The target is a bacterial DNA-binding transcriptional regulator of the Xre family.

Target sequence: MGMRYYKLFDQINRKGMKKTDLLEIISGPTLAKLSKGETVKTDILCKICCYLKLQPGDIMEYVEEGDS

Starting binder: SNLSEDEGFDILIELVPKYVPSERDQDAIFRAMAHGARKRAYLSDVALAFHNGDRRGLRRAIRDYIRAFGEREPASRGLLVILAQL

The two are predicted to dock like this:
Amino acid sequence: MGMRYYKLFDQINRKGMKKTDLLEIISGPTLAKLSKGETVKTDILCKICCYLKLQPGDIMEYVEEGDS
Amino acid sequence: SNLSEDEGFDILIELVPKYVPSERDQDAIFRAMAHGARKRAYLSDVALAFHNGDRRGLRRAIRDYIRAFGEREPASRGLLVILAQL
């Protein structure tokens, strides 16, 4: 259970971008956390939303099922 | 077969934090992967060797990076930390 970021990487892919393009605004270790679905601070989410011109609901989803 | 850039990066995401405690040193490796095609090609070889469980190949790939770019290259510090644990 918790926040998942698969929507973020779907958005990146749809825009013809690469995961590494996010390194313009976040650190490599932070990008690794997002890729693993680990916790990041909301200021990181703000930076991503600003960079991509998206809302939080476009890049993340709360999942109650527990396993992912 | 060839690793895509994202596939190589995903493997490094698994490898690098496992062996490299310094986030600064981790960041240098991830940025080298993004920086240009030449550094990316060497790091893709590192990723592939790790993915295949090829410990000898992993040591060789790391040494090849350091030989190509030097010990002062920012990513080389973290790669040397990995090498020391193999």

Every structure here is a computed model of binder and target together, so the binding outcomes drawn from them are predictions, not measurements.

What does p.Glu23Phe + p.Gln26Tyr do to the starting binder? The mutant is predicted to bind worse, so the start remains the working design. Both positions lie in the binder's second helix, where Glu23 rests against target Pro29 and Gln26 just grazes it. Aromatic rings often stack well on proline, but this mutant cannot be placed reliably on the target, leaving no evidence that either ring does so.

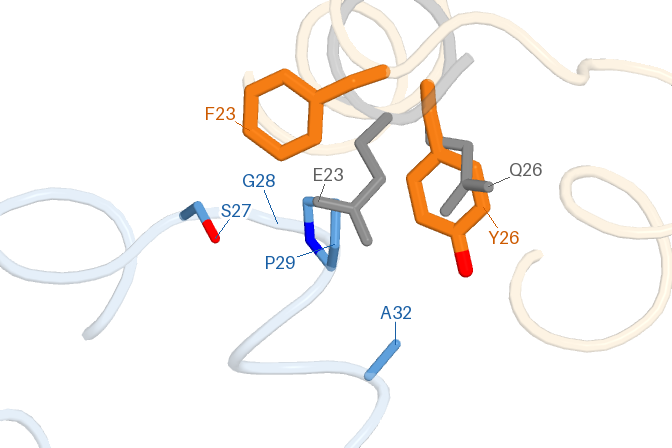
The p.Glu23Phe + p.Gln26Tyr mutations near target Gly28, Pro29 and Ala32, with old side chains in gray, new ones in orange and target residues in blue. Each close-up shows one of several predicted models, with close polar atoms joined by dashes; the discussion ignores those that don't recur across predictions.

How does p.Pro17Ile + p.Gln26Val compare? It is a poorer predicted binder than the working design and is set aside. Binder Pro17, in the first helix, only brushes target Lys36, much as binder Gln26 brushes target Pro29. Such light contacts do little to explain the decline, and the mutant's own binding position is uncertain.

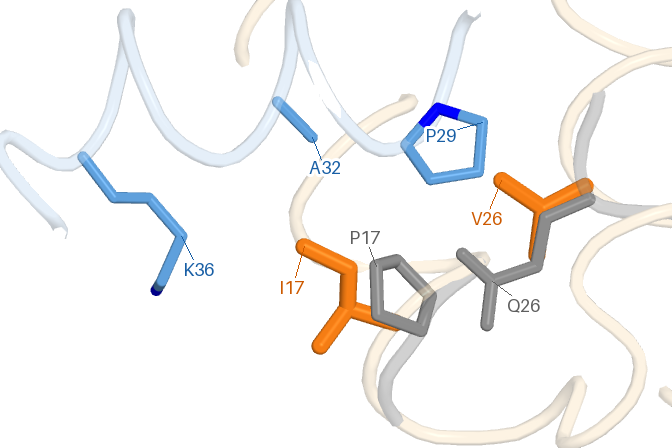
The p.Pro17Ile + p.Gln26Val mutations with target Pro29, Ala32 and Lys36.

What happens with p.Asp27Leu + p.Arg31Thr? This mutant is expected to be a much weaker binder. In the working design's second helix, Asp27 hydrogen-bonds to the backbone of target Gly28 and touches Pro29, while binder Arg31 bonds to the backbone of target Leu23 and Ile26. No dependable complex emerges for the mutant, plausibly because leucine's side chain cannot form hydrogen bonds and threonine lacks arginine's reach.

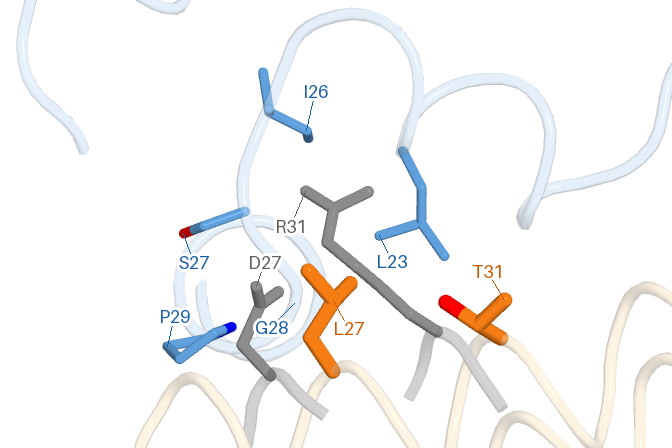
The p.Asp27Leu + p.Arg31Thr mutations beside target Leu23, Ile26, Gly28 and Pro29.

And p.Phe9Asn + p.Asp10Tyr, in the first helix? The pair is predicted to bind far worse. Binder Phe9 normally lies against target Thr20 and Leu31, and binder Asp10 forms a salt bridge with target Lys19. The mutant, whose placement is unresolved, gives up both a broad nonpolar surface and a complementary charge. Either loss could matter.

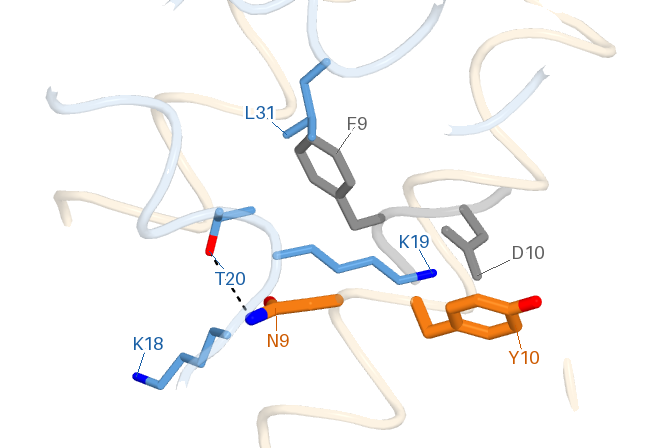
The p.Phe9Asn + p.Asp10Tyr mutations with target Lys19, Thr20 and Leu31.

Where does p.Glu5Arg + p.His35Tyr stand? It is expected to be a much stronger binder and becomes the working design. In the first helix, binder Arg5 keeps glutamate's contact with target Lys18 and its hydrogen bond to Thr20, but its salt bridge is to target Asp21 instead of Lys18. In the second helix, where His35 had no consistent partner, Tyr35 leans on target Leu23 and hydrogen-bonds to Glu24. Binder Asp6 also gains contact with target Lys18 and hydrogen bonds to Thr20. The broader interface may explain the gain, though neither mutation can be credited alone.

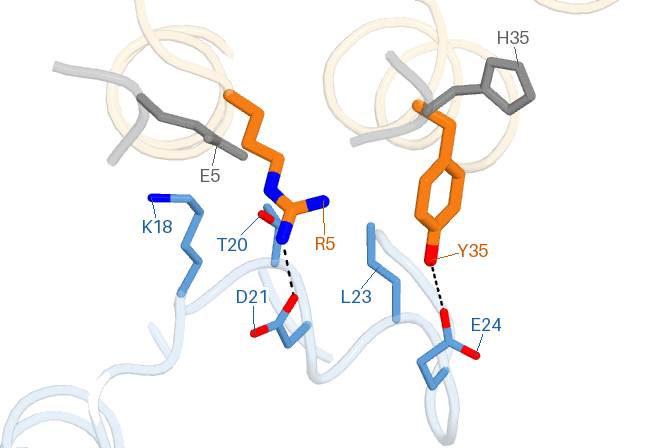
The p.Glu5Arg + p.His35Tyr mutations with target Lys18, Thr20, Asp21, Leu23 and Glu24.

What follows from adding p.Phe30Gln + p.Arg31Val? The result is a far poorer predicted binder, with no trustworthy arrangement on the target. In the working design, Phe30 of the second helix covers target Gly28 and Pro29, and binder Arg31 still reaches the backbone of target Leu23 and Ile26. Glutamine is probably a poor substitute for a flat ring over glycine and proline, and valine's side chain has no hydrogen bond to offer.

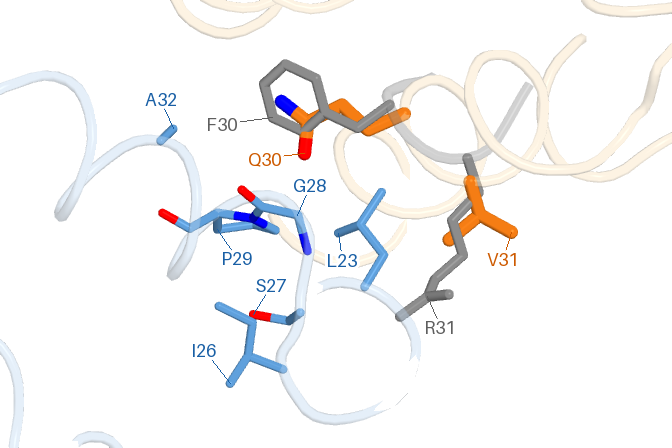
The p.Phe30Gln + p.Arg31Val mutations near target Leu23, Ile26, Gly28 and Pro29.

How does the binder respond to p.Tyr35Phe + p.Ile82Val? It is predicted to bind much worse, and its position on the target becomes unclear. Phenylalanine keeps the ring that binder Tyr35 sets against target Leu23, but lacks the hydroxyl for bonding to Glu24. That suggests a role for the hydroxyl. However, binder Ile82, in the fifth helix and without a lasting target contact, could matter through the binder's own fold.

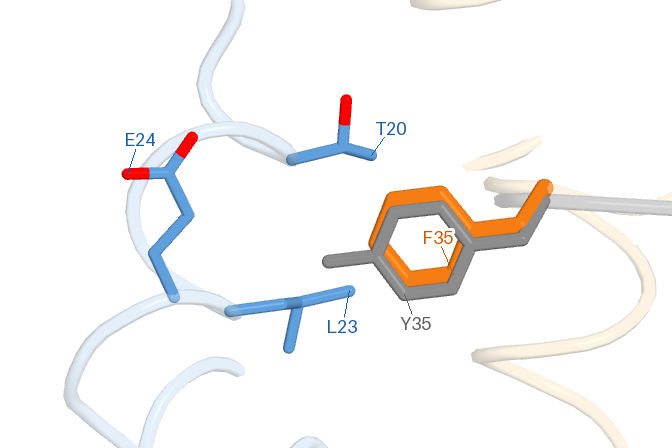
The p.Tyr35Phe mutation with target Thr20, Leu23 and Glu24.

What about p.Ile13Tyr + p.Glu23Leu? A much weaker binder is expected. Ile13, in the binder's first helix, sits against target Ala32 and Lys36, while binder Glu23 meets target Pro29. Tyrosine may be too bulky for the space at position 13, but without a reliable model of this complex, crowding is only a guess, and the lost glutamate could contribute too.

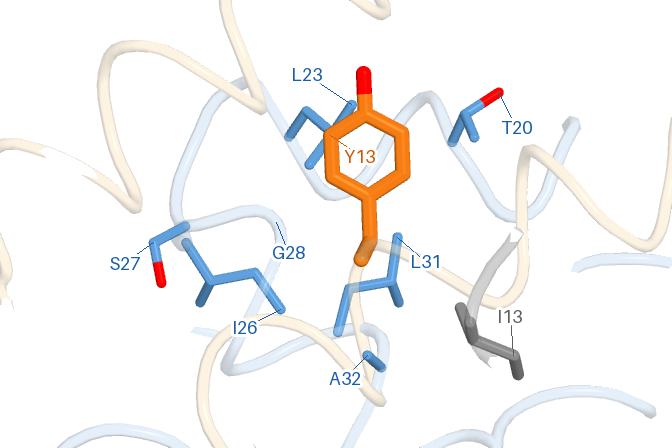
The p.Ile13Tyr mutation, with the mutant laid onto the earlier design's pose and target residues including Leu31 and Ala32.

What is the effect of p.Arg5Glu + p.Gly36Ser? The mutant is predicted to bind far worse. Binder Glu5 recovers the salt bridge to target Lys18, but arginine's links to target Asp21 and Thr20 disappear, and binder Asp6 loses contacts with target Lys18 and Lys19. Binder position 36, in a loop, engages the target as neither glycine nor serine. The cost could come from those lost contacts, or from the loop needing a backbone shape that glycine adopts more easily.

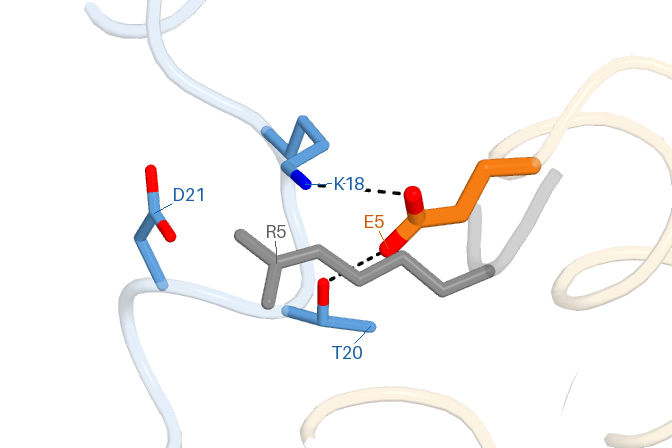
The p.Arg5Glu mutation beside target Lys18, Thr20 and Asp21.

How does p.Ile13Asp + p.Gln26Ile fare? It is a much poorer predicted binder, and its contacts cannot be read with confidence. In the working design, Ile13 touches target Ala32 and Lys36, and Gln26 rests on target Pro29. Aspartate might seem a natural partner for the lysine, but holding a charge against alanine's methyl group may cost more than it returns. The share due to binder Ile26 is unknown.

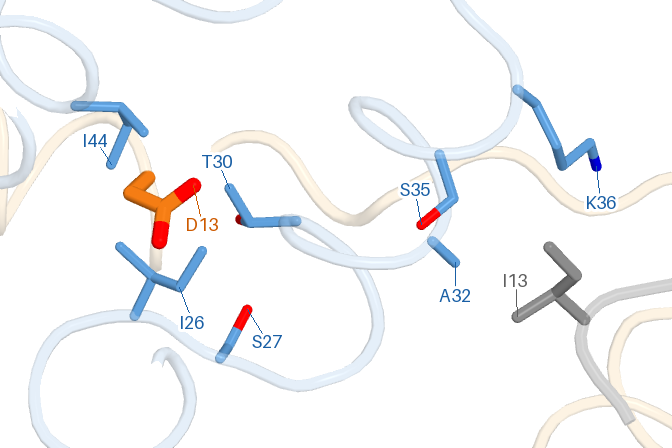
The p.Ile13Asp mutation, with the mutant laid onto the earlier design's pose, near target Ala32, Ser35 and Lys36.

What comes of p.Phe9Gln + p.Arg31Ile? This pair is expected to make a far weaker binder, and it finds no well-defined seat on the target. Binder Phe9 is surrounded by target Lys19, Thr20, Leu31 and Ala32 in the working design, a site that polar glutamine probably fills poorly. Isoleucine at binder position 31, meanwhile, cannot reproduce arginine's hydrogen bonds to the target backbone.

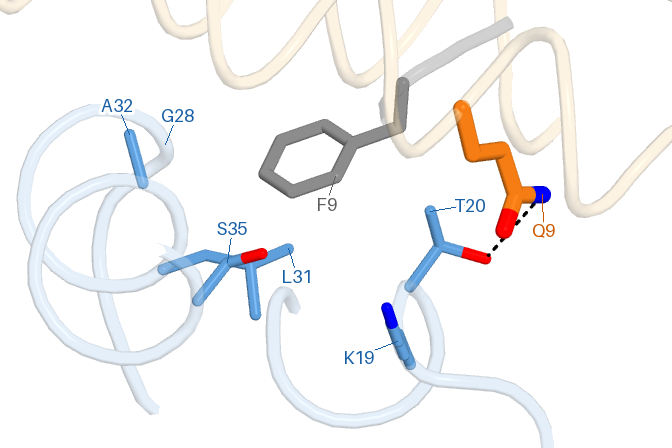
The p.Phe9Gln mutation among target Lys19, Thr20, Leu31 and Ala32.

What if two arginines become aromatic, in p.Arg5Tyr + p.Arg31Phe? Binding is predicted to be much worse, with no credible docking to inspect. Tyrosine lacks the charge that binder Arg5 pairs with target Asp21, and phenylalanine lacks the donors that binder Arg31 offers the backbone of target Leu23 and Ile26. Size alone appears unable to replace these polar groups, at least when both go together.

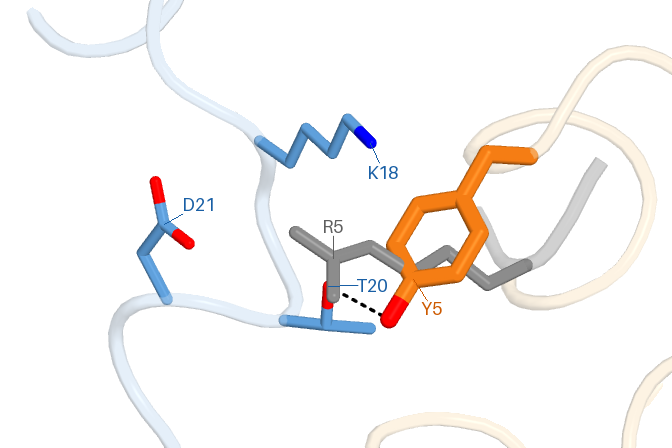
The p.Arg5Tyr mutation with target Lys18, Thr20 and Asp21.

Where does p.Arg5Glu + p.Phe30Met land? It is a far poorer predicted binder than the working design. The first mutation reverses the charge facing target Asp21, and the second replaces the ring over target Gly28 and Pro29 with a flexible chain. Methionine is hydrophobic but may match that surface less well, although the modeled complex is too uncertain to show which change matters.

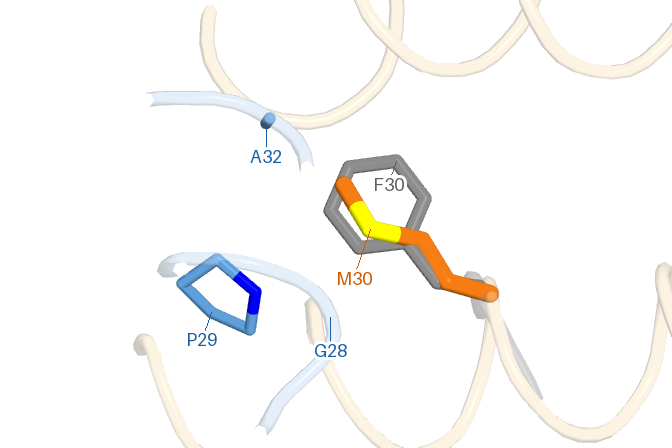
The p.Phe30Met mutation near target Gly28, Pro29 and Ala32.

And how does p.Arg5Glu + p.Ile13Ala do? It is predicted to bind better, and both mutations pass into the working design. Binder Ala13 still touches target Ala32, and its backbone now hydrogen-bonds to target Lys36. Nearby, binder Asp10 gains a hydrogen bond to target Ser35, so the smaller side chain may let the first helix settle closer. Binder Glu5 pairs with target Lys18, giving up arginine's links to Thr20 and Asp21, and binder Asp6 loses its contacts with target Lys18 and Thr20. Arginine at position 5 is evidently dispensable in this setting.

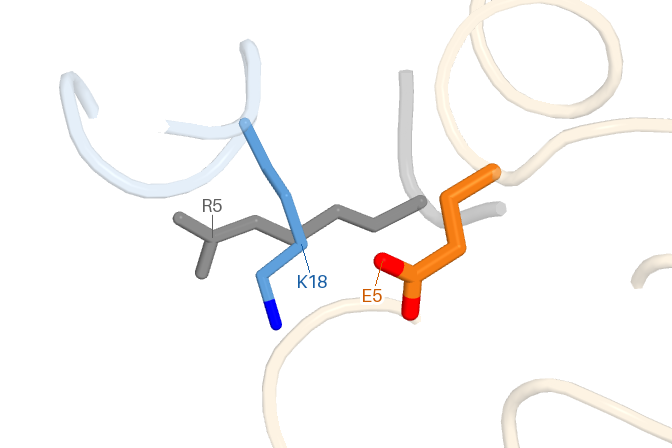
The p.Arg5Glu mutation beside target Lys18, with the old binder laid onto the new pose.

What does p.Glu5Arg + p.Ala34Asp do from here? The mutant is expected to be a much weaker binder, and no clear binding mode appears. It removes the glutamate that pairs with target Lys18 and puts a larger, charged group where binder Ala34, in the second helix, nestles against target Thr20. Since an earlier working design accommodates Arg5, aspartate is the likelier cause, though arginine may behave differently alongside Ala13.

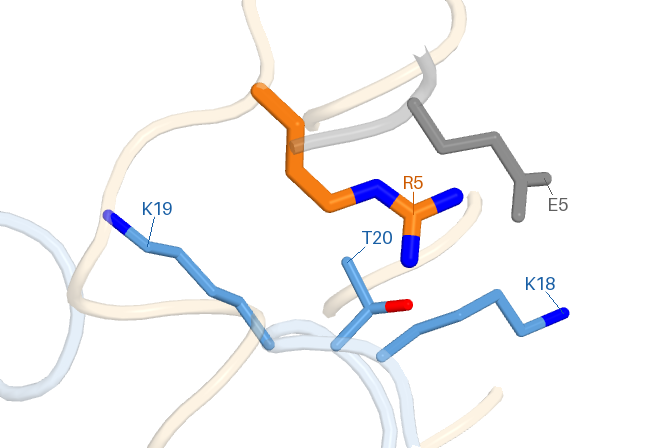
The p.Glu5Arg mutation, with the mutant laid onto the earlier design's pose, near target Lys18, Lys19 and Thr20.

How does p.Phe9Tyr + p.Glu23Trp turn out? It is predicted to bind far worse. Binder Tyr9 keeps contact with target Thr20 and Leu31 and adds a hydrogen bond to the Gly28 backbone, but loses Ala32. Binder Trp23 spans target Pro29 and Lys33. Elsewhere, binder Asp10 loses its bond to target Ser35, and binder Arg31 no longer lies along target Leu23. The larger side chains may buy their new contacts by disturbing the surrounding fit.

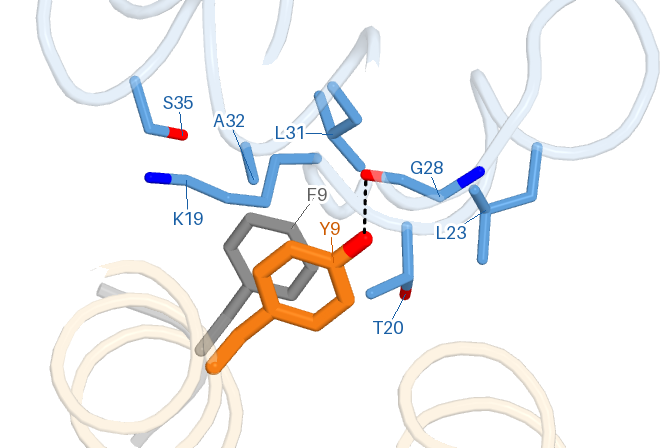
The p.Phe9Tyr mutation with target Thr20, Gly28, Leu31 and Ala32.

What is the result of p.Asp10Leu + p.Met33Thr? This is a much poorer predicted binder. Binder Leu10 touches target Ser35 but cannot keep aspartate's hydrogen bond to it or the salt bridge to target Lys19, and binder Asp6 also loses its bond to that lysine's backbone. In return, binder Ala13 gains packing against target Lys36, and binder Thr33, in the second helix, skims target Thr20 where methionine had no regular contact. These additions probably fall short of replacing the polar network.

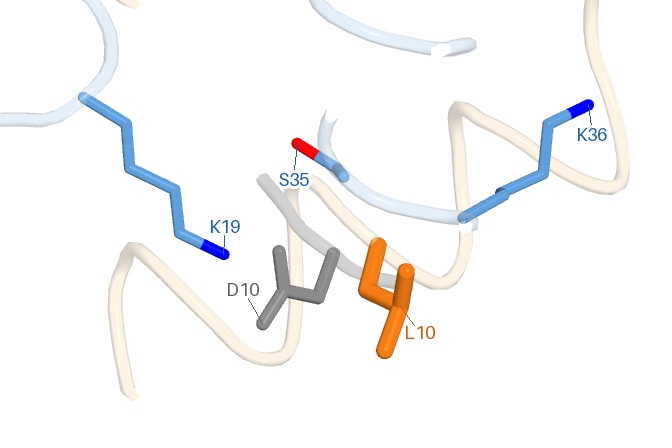
The p.Asp10Leu mutation with target Lys19, Ser35 and Lys36.

What happens with p.Gly8Leu + p.Phe30Tyr? The mutant is expected to be a stronger binder and becomes the working design. Binder Tyr30 covers target Gly28, Pro29 and Ala32 just as phenylalanine does, while position 8, in the first helix, has no persistent target contact before or after. The contacts do not explain the gain. Leucine favors helices more than glycine does and may steady the binder, but its effect is not tested separately.

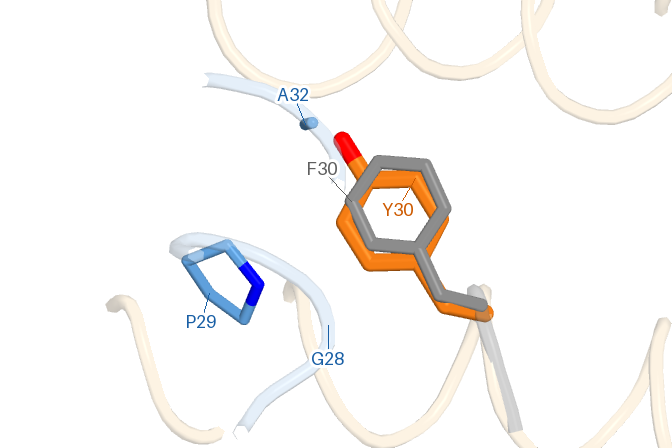
The p.Phe30Tyr mutation near target Gly28, Pro29 and Ala32.

This mutant is the best overall and is predicted to bind far better than the start, from which it differs by p.Gly8Leu + p.Ile13Ala + p.Phe30Tyr + p.His35Tyr.

Final sequence: SNLSEDELFDILAELVPKYVPSERDQDAIYRAMAYGARKRAYLSDVALAFHNGDRRGLRRAIRDYIRAFGEREPASRGLLVILAQL

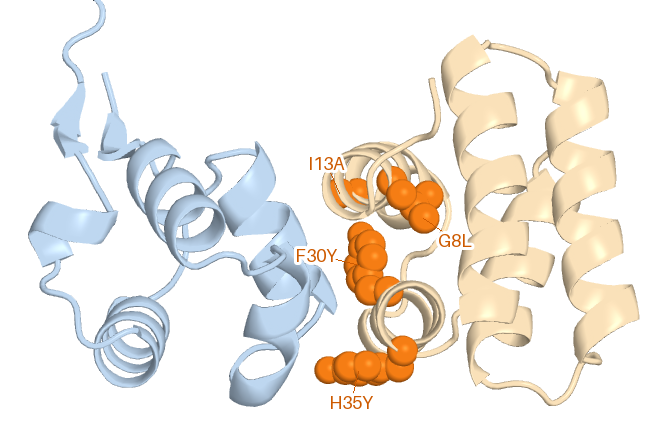
The whole final complex, with the target in pale blue, the binder in pale orange and side chains that differ from the start as orange spheres.

The predictions favor a binder that meets this target with two helices, combining close nonpolar packing with well-placed polar groups. On the first helix, that means Phe9 against target Thr20, Leu31 and Ala32, a small Ala13 by target Ala32 and Lys36, and an acidic Asp10 linking target Lys19 and Ser35. Binder Glu5 and Asp6 engage target Lys18 and Lys19, although arginine can also serve at position 5 in some settings.

On the second helix, the models favor an aromatic ring at position 30 over target Gly28 and Pro29, with binder Glu23, Gln26 and Asp27 gathered around that proline. Binder Asp27 and Arg31 supply hydrogen bonds to the target backbone, and a small Ala34 fits against target Thr20. Tyrosine is also favored at binder position 35, though its earlier contacts with target Leu23 and Glu24 are not among those of the final interface.

Because the mutations come in pairs, each preference is an inference. Taken together, the predictions argue against polar replacements for binder Phe9, added bulk or charge at positions 13 and 34, large hydrophobic residues at 23, losing the ring at 30, and removing the hydrogen-bonding groups of Asp10, Asp27 or Arg31.